User: An isoleucine sits among acidic residues on a helix of the target, a YolD-like family protein. How does this 74-residue minibinder meet it?

Target sequence: MPQQYVDIKRQIETQDYFYMPALSDEQIIEINVKLHHYSCMPSSCTIIYHNDHQLHEIDCVIEKIDEFNQEVQVRTCYNHEKLLLNFKFIVEIL

Starting binder: QNPPKLPPGELGIFIFKDGERVFDLTDYGVVVFAEDVSEAERERFRKIFRSERSRRRLQRLARELIAIIRAKLQ

The two are predicted to dock like this:
Amino acid sequence: MPQQYVDIKRQIETQDYFYMPALSDEQIIEINVKLHHYSCMPSSCTIIYHNDHQLHEIDCVIEKIDEFNQEVQVRTCYNHEKLLLNFKFIVEIL
Amino acid sequence: QNPPKLPPGELGIFIFKDGERVFDLTDYGVVVFAEDVSEAERERFRKIFRSERSRRRLQRLARELIAIIRAKLQ
Repeated sequence: MPQQYVDIKRQIETQDYFYMPALSDEQIIEINVKLHHYSCMPSSCTIIYHNDHQLHEIDCVIEKIDEFNQEVQVRTCYNHEKLLLNFKFIVEIL
Repeated sequence: QNPPKLPPGELGIFIFKDGERVFDLTDYGVVVFAEDVSEAERERFRKIFRSERSRRRLQRLARELIAIIRAKLQ
């Protein structure tokens, strides 16, 4: 089997895939602090969130932090939908 | 997991990793670990705060949040 065919197939299968980045401990601390900041001082922020092999930019207001379930409830700015975001898939908060 | 213990009257920001509370961060940069955090993990986090650039950035963020909390307590 040609090596070129295997490489092309692998490239095609992952062409649009984004894998969850490995966050450094410093990035984790920053996300923690920013989550609490925007929860305490409600204002719009942008959350970069990984879901289903894609990175999403979510313009939202943080409504509630559930530290026990490791979830944040947000309301999107675009259409005011409620979303539950899991902490472990949050990549960055702008 | 046991929460970090701060002296009375001090404010800290709870930091969590992998669903566990690992330490409190104060506005002057002191890290107070939960009792069950391993020494190896403690040293990893301490190393971040030894970097002047990282320490200044994280302290600034922590100070801003703690100021908001204090204003709400008044």

Reply: That residue, the target's Ile29, is surrounded by the binder's Ile15, Phe23, Phe45, Phe49 and Leu58. Basic binder residues pair with the nearby acids, Asp25, Glu26 and Glu30. All structures and outcomes here are computed, and none has been checked by experiment.

User: The first candidate is I68A. Ile68, in the binder's second helix, rests against the target's His37, Cys40 and Met41. What happens?

Reply: By the model, it is less likely to bind, so the parent sequence, the best so far, stays unchanged. No reliable pose emerges. Alanine is probably too short to cover that patch.

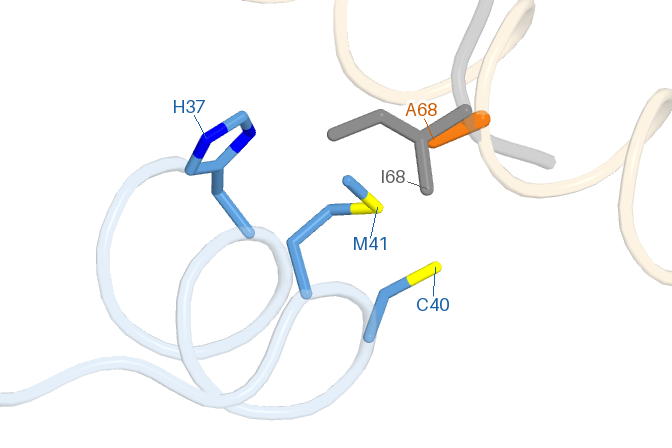
I68A beside the target's His37, Cys40 and Met41, with the old side chain gray, the new one orange and target residues blue. Each close-up shows one of several predicted models, with close polar atoms joined by dashes; the text counts only contacts that most of the models share.

User: What about F14P? Phe14, on the binder's first strand, only grazes the target's Asn32 and His36.

Reply: This candidate is far more likely to bind, by the model, and becomes the parent sequence. Pro14 settles against His36. Its compact ring may fit there more easily, and it may also steady the backbone.

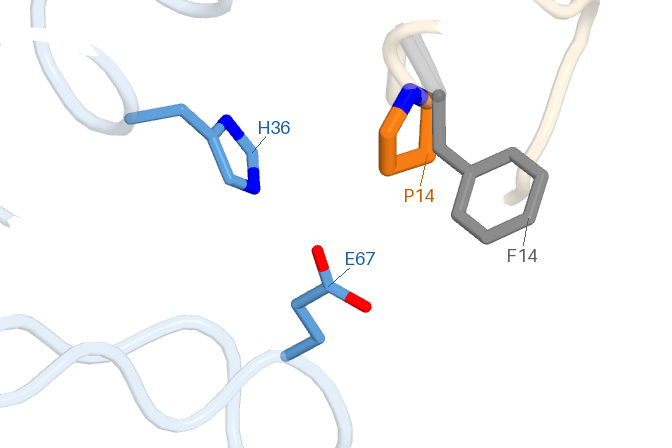
F14P with the target's His36 and Glu67.

User: K17L replaces a binder lysine that forms a salt bridge with the target's Asp25 and touches Ile28. How does it fare?

Reply: The model makes binding less likely. Leu17 finds no lasting partner, and the binder's Pro14 and Phe16 lose the target's His36 and Gln70, respectively, although binder Arg44 now leans on Asp25. Lysine seems to suit this spot by offering both a charge and a hydrocarbon stem.

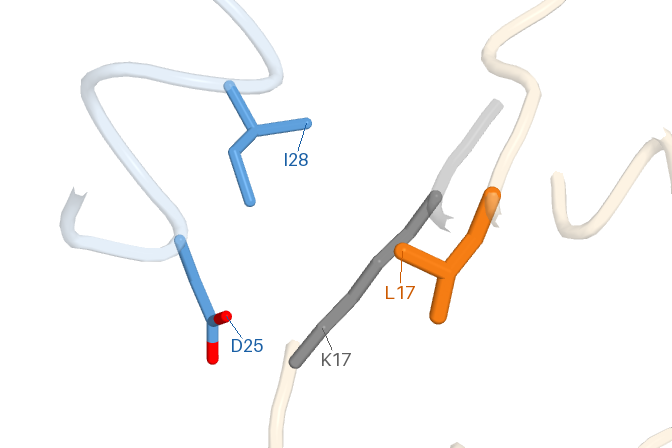
K17L with the target's Asp25 and Ile28.

User: And F16D? The binder's Phe16 makes a backbone hydrogen bond to the target's Asn32 and lies against Glu67 and Gln70.

Reply: Binding becomes far less likely in the prediction, and the binder cannot be placed with confidence. Aspartate could make the same backbone bond, so the likelier problems are the missing ring and a negative charge near Glu67.

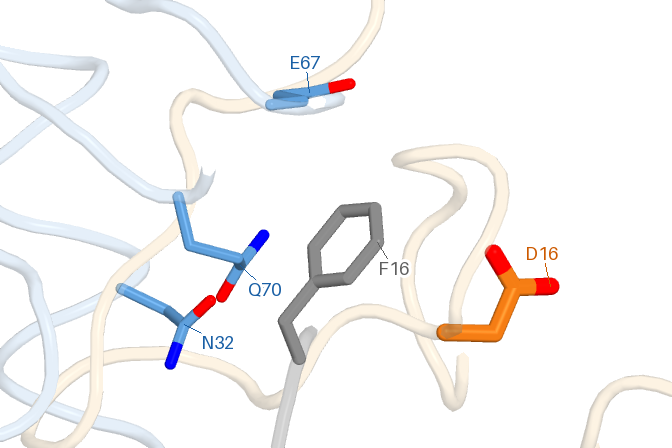
F16D laid onto the parent sequence's pose, with the target's Asn32, Glu67 and Gln70.

User: In the binder's first helix, Ile48 touches the target's Asp25 and Glu26. What does I48K do?

Reply: It leaves the binder far less likely to bind, by the model, with no dependable pose. Lysine might look like a match for those acids, but isoleucine presumably supplies close nonpolar packing that a flexible, charged chain cannot.

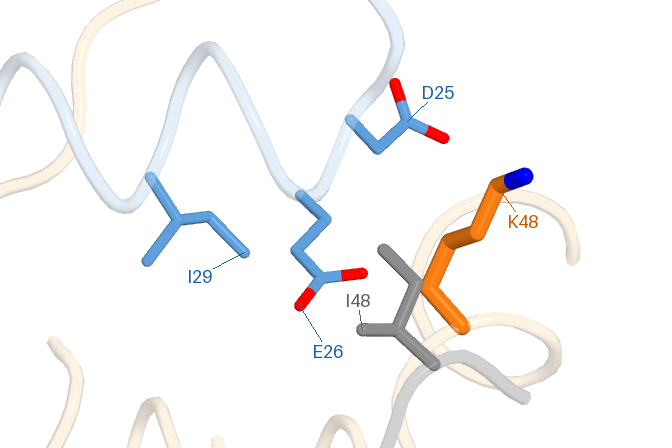
I48K with the target's Asp25, Glu26 and Ile29.

User: Its neighbor Phe49 contacts the target's Ile29. What comes of F49D?

Reply: The model rates this candidate far less likely to bind. Asp49 makes no stable contact with the target. The edit probably opens a gap in the nonpolar cluster around Ile29 and puts a charge where water is scarce.

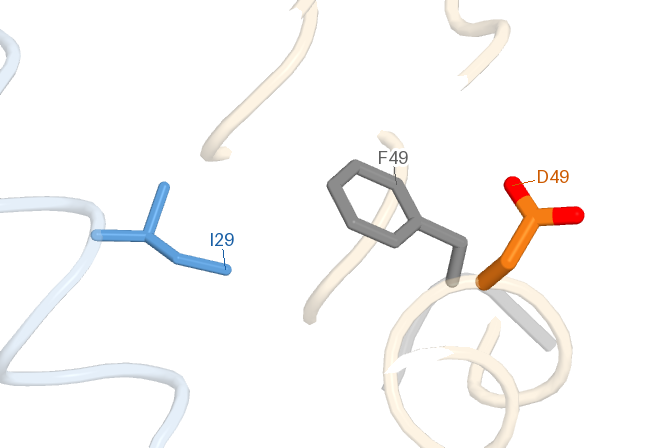
F49D with the target's Ile29.

User: L65A shortens a leucine in the binder's second helix that meets the target's His36, His37 and Cys40. What is the result?

Reply: Binding is more likely, by the model, and L65A joins F14P in the parent sequence. Ala65 keeps only His37. The binder's Ile13 gains His36, its Ile68 trades the target's Met41 for His37, and its Lys72 loses a hydrogen bond to the Cys40 backbone. A smaller side chain may let the neighbors settle more comfortably.

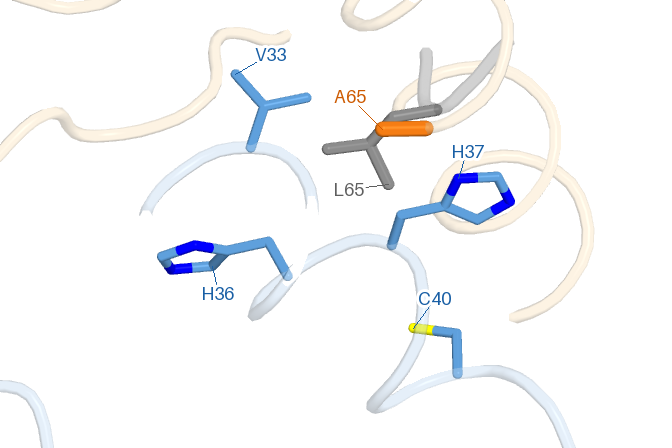
L65A with the target's Val33, His36, His37 and Cys40.

User: The binder's Leu58 now lies against the target's Glu26 and Ile29. How about L58Y?

Reply: That candidate is predicted to be less likely to bind. Tyr58 hydrogen-bonds to the Glu26 backbone and touches Ile29 and Glu30. Contacts appear elsewhere, but the binder's Ser54, Leu61 and Ile68 lose theirs with Glu26, Glu30 and His37, respectively. The larger ring may displace the second helix.

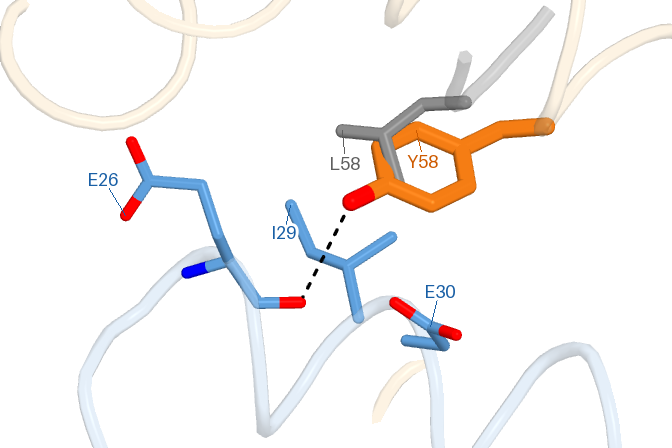
L58Y with the target's Glu26, Ile29 and Glu30.

User: Back at the binder's Phe49, which touches the target's Ile29, what does F49W give?

Reply: It is about as likely to bind as the parent sequence, by the model, so phenylalanine stays. Trp49 keeps the Ile29 contact, and the binder's Arg57 adds packing against the target's Glu30. Together with F49D, this suggests the position needs nonpolar bulk but tolerates a different ring.

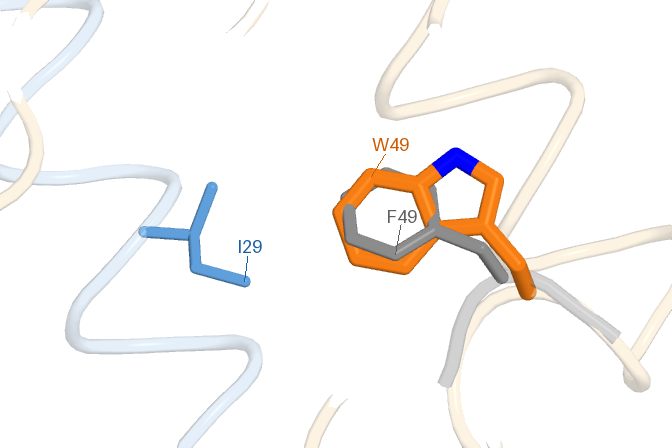
F49W with the target's Ile29.

User: P14M replaces the binder proline resting on the target's His36. How does that compare?

Reply: By the model, methionine makes binding less likely. Met14 reaches the target's Glu67 instead of His36. Proline outranks both phenylalanine and methionine here, consistent with a benefit from its compact shape or restricted backbone.

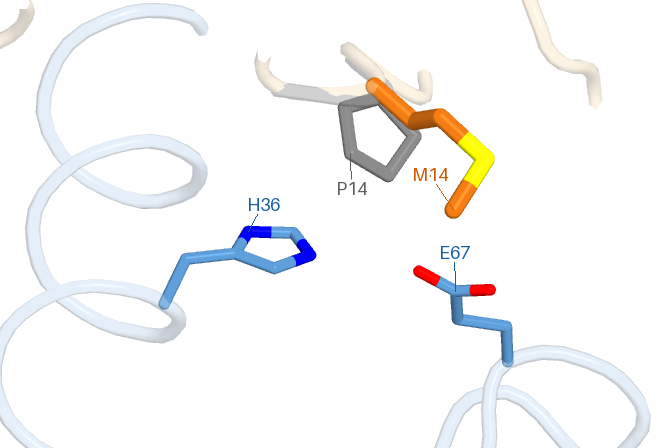
P14M with the target's His36 and Glu67.

User: The binder's Ser54, in the second helix, hydrogen-bonds to the target's Glu26. What happens with S54I?

Reply: This one comes out less likely to bind in the model. Ile54 touches Glu26, but its side chain cannot donate a hydrogen bond, which probably explains the drop. The binder's Ile68 and Lys72 regain the target's Met41 and Cys40 backbone, apparently without compensating.

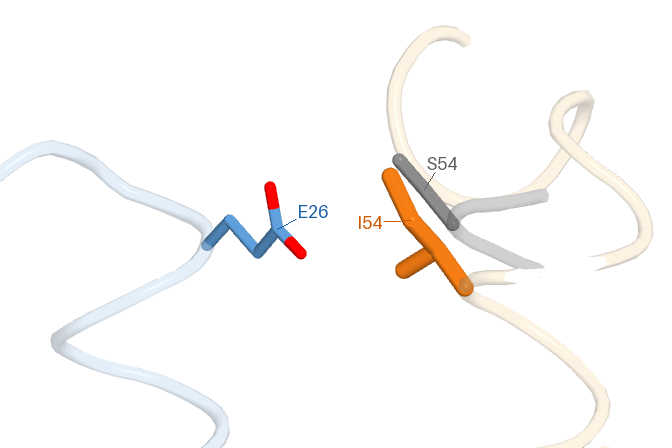
S54I with the target's Glu26.

User: What about V31P? Val31, on the binder's third strand, has no regular contact with the target.

Reply: The model finds it more likely to bind, and the parent sequence takes on V31P. Pro31 has no regular target contact either, so the contacts do not explain the result. An effect on the binder's own fold is possible.

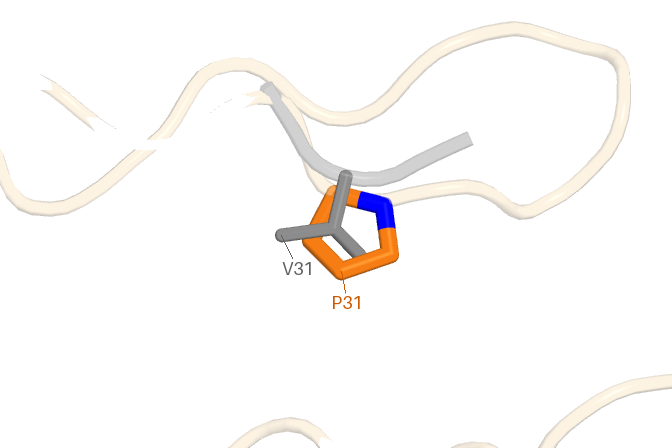
V31P, with no target residue close enough to be drawn.

User: Ile13, on the binder's first strand, sits against the target's Val33 and His36. What does I13H do?

Reply: Predicted binding becomes far less likely. His13 touches the same residues, and the binder's Leu61 and Ile68 even add contacts with the target's Val33 and Met41. The contacts leave the drop unexplained, though a flat, polar ring may suit Val33 poorly.

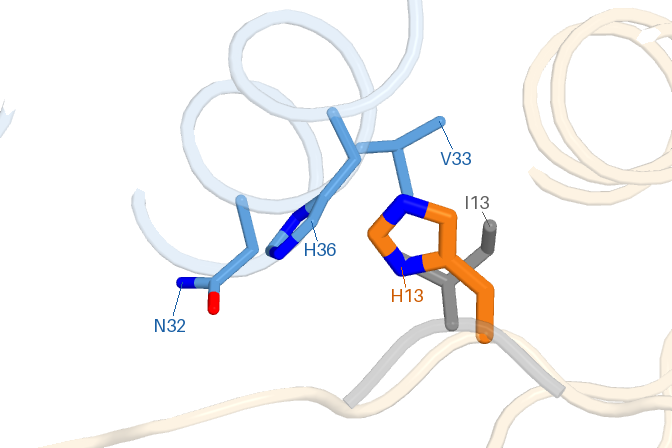
I13H with the target's Asn32, Val33 and His36.

User: And D27E, at a binder loop aspartate with no steady partner on the target?

Reply: The modelled likelihood of binding is essentially unchanged, and the edit is not kept. Glu27 also lacks a target partner, and keeping the charge probably disturbs little.

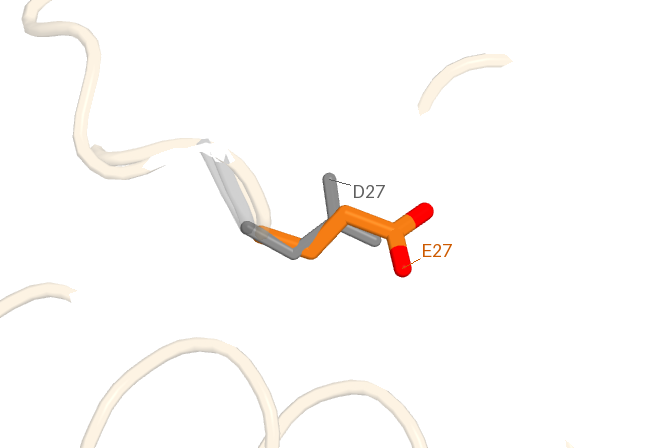
D27E, with no target residue near enough to show.

User: How does L58Y fare now that the parent sequence carries V31P? Binder Leu58 still touches the target's Glu26 and Ile29.

Reply: Again it is less likely to bind, by the model. Tyr58 meets Ile29 and Glu30, this time without the hydrogen bond. Despite gains elsewhere, the binder's Ile13, Ser54 and Ala65 lose the target's Val33, Glu26 and His37, respectively. Both tyrosine candidates break the Ser54 bond, which suggests crowding.

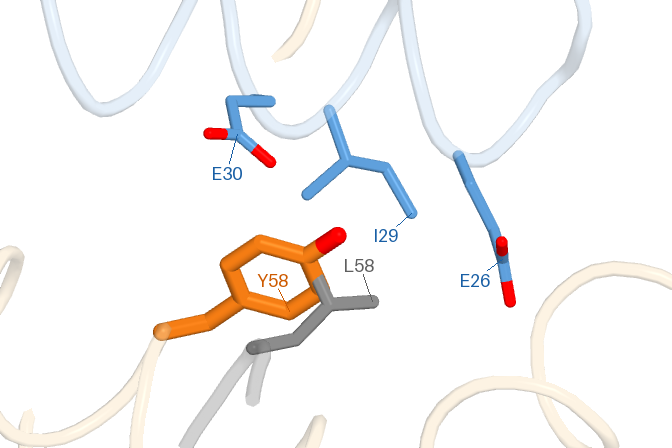
L58Y with the target's Glu26, Ile29 and Glu30.

User: The binder's Ile15, on the first strand, contacts the target's Ile29 and Asn32. What about I15S?

Reply: By the model, this candidate is far less likely to bind. Ser15 keeps Asn32 but loses Ile29, while the binder's Ile68 picks up the target's Met41. Serine is probably too small and polar to complete the cluster around Ile29.

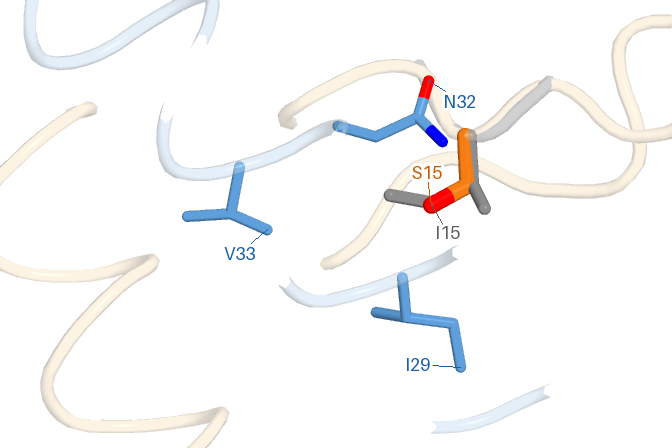
I15S with the target's Ile29, Asn32 and Val33.

User: Which candidate ranks highest overall?

Reply: The one carrying F14P, L65A and V31P. It is far more likely to bind than the starting binder, by the model, and its predicted interface is confident.

Its sequence: QNPPKLPPGELGIPIFKDGERVFDLTDYGVPVFAEDVSEAERERFRKIFRSERSRRRLQRLAREAIAIIRAKLQ

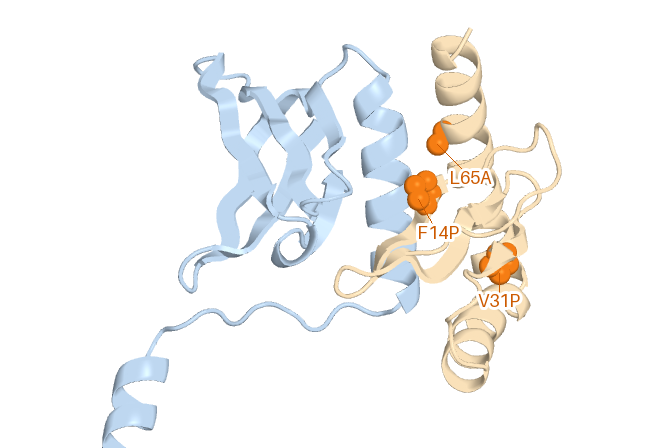
The whole final complex, with the target pale blue, the binder pale orange and side chains that differ from the start as orange spheres.

User: So what does this target want from a binder?

Reply: The predictions favor nonpolar cover for the target's Ile29 and the surface around it. On the binder, that means isoleucine at 13, 15 and 48, phenylalanine at 16, and phenylalanine or tryptophan at 49. The polar or charged replacements tried at these positions all make predicted binding far less likely. The target's Asp25 and Glu26 also appear to want polar partners, supplied by the binder's Lys17 and Ser54, so nonpolar swaps there are best avoided.

Along the binder's second helix, the favored size depends on position: leucine over tyrosine at 58, alanine over leucine at 65, and isoleucine over alanine at 68. The model also prefers proline at binder position 14, against the target's His36, and at 31, where no target contact accounts for it.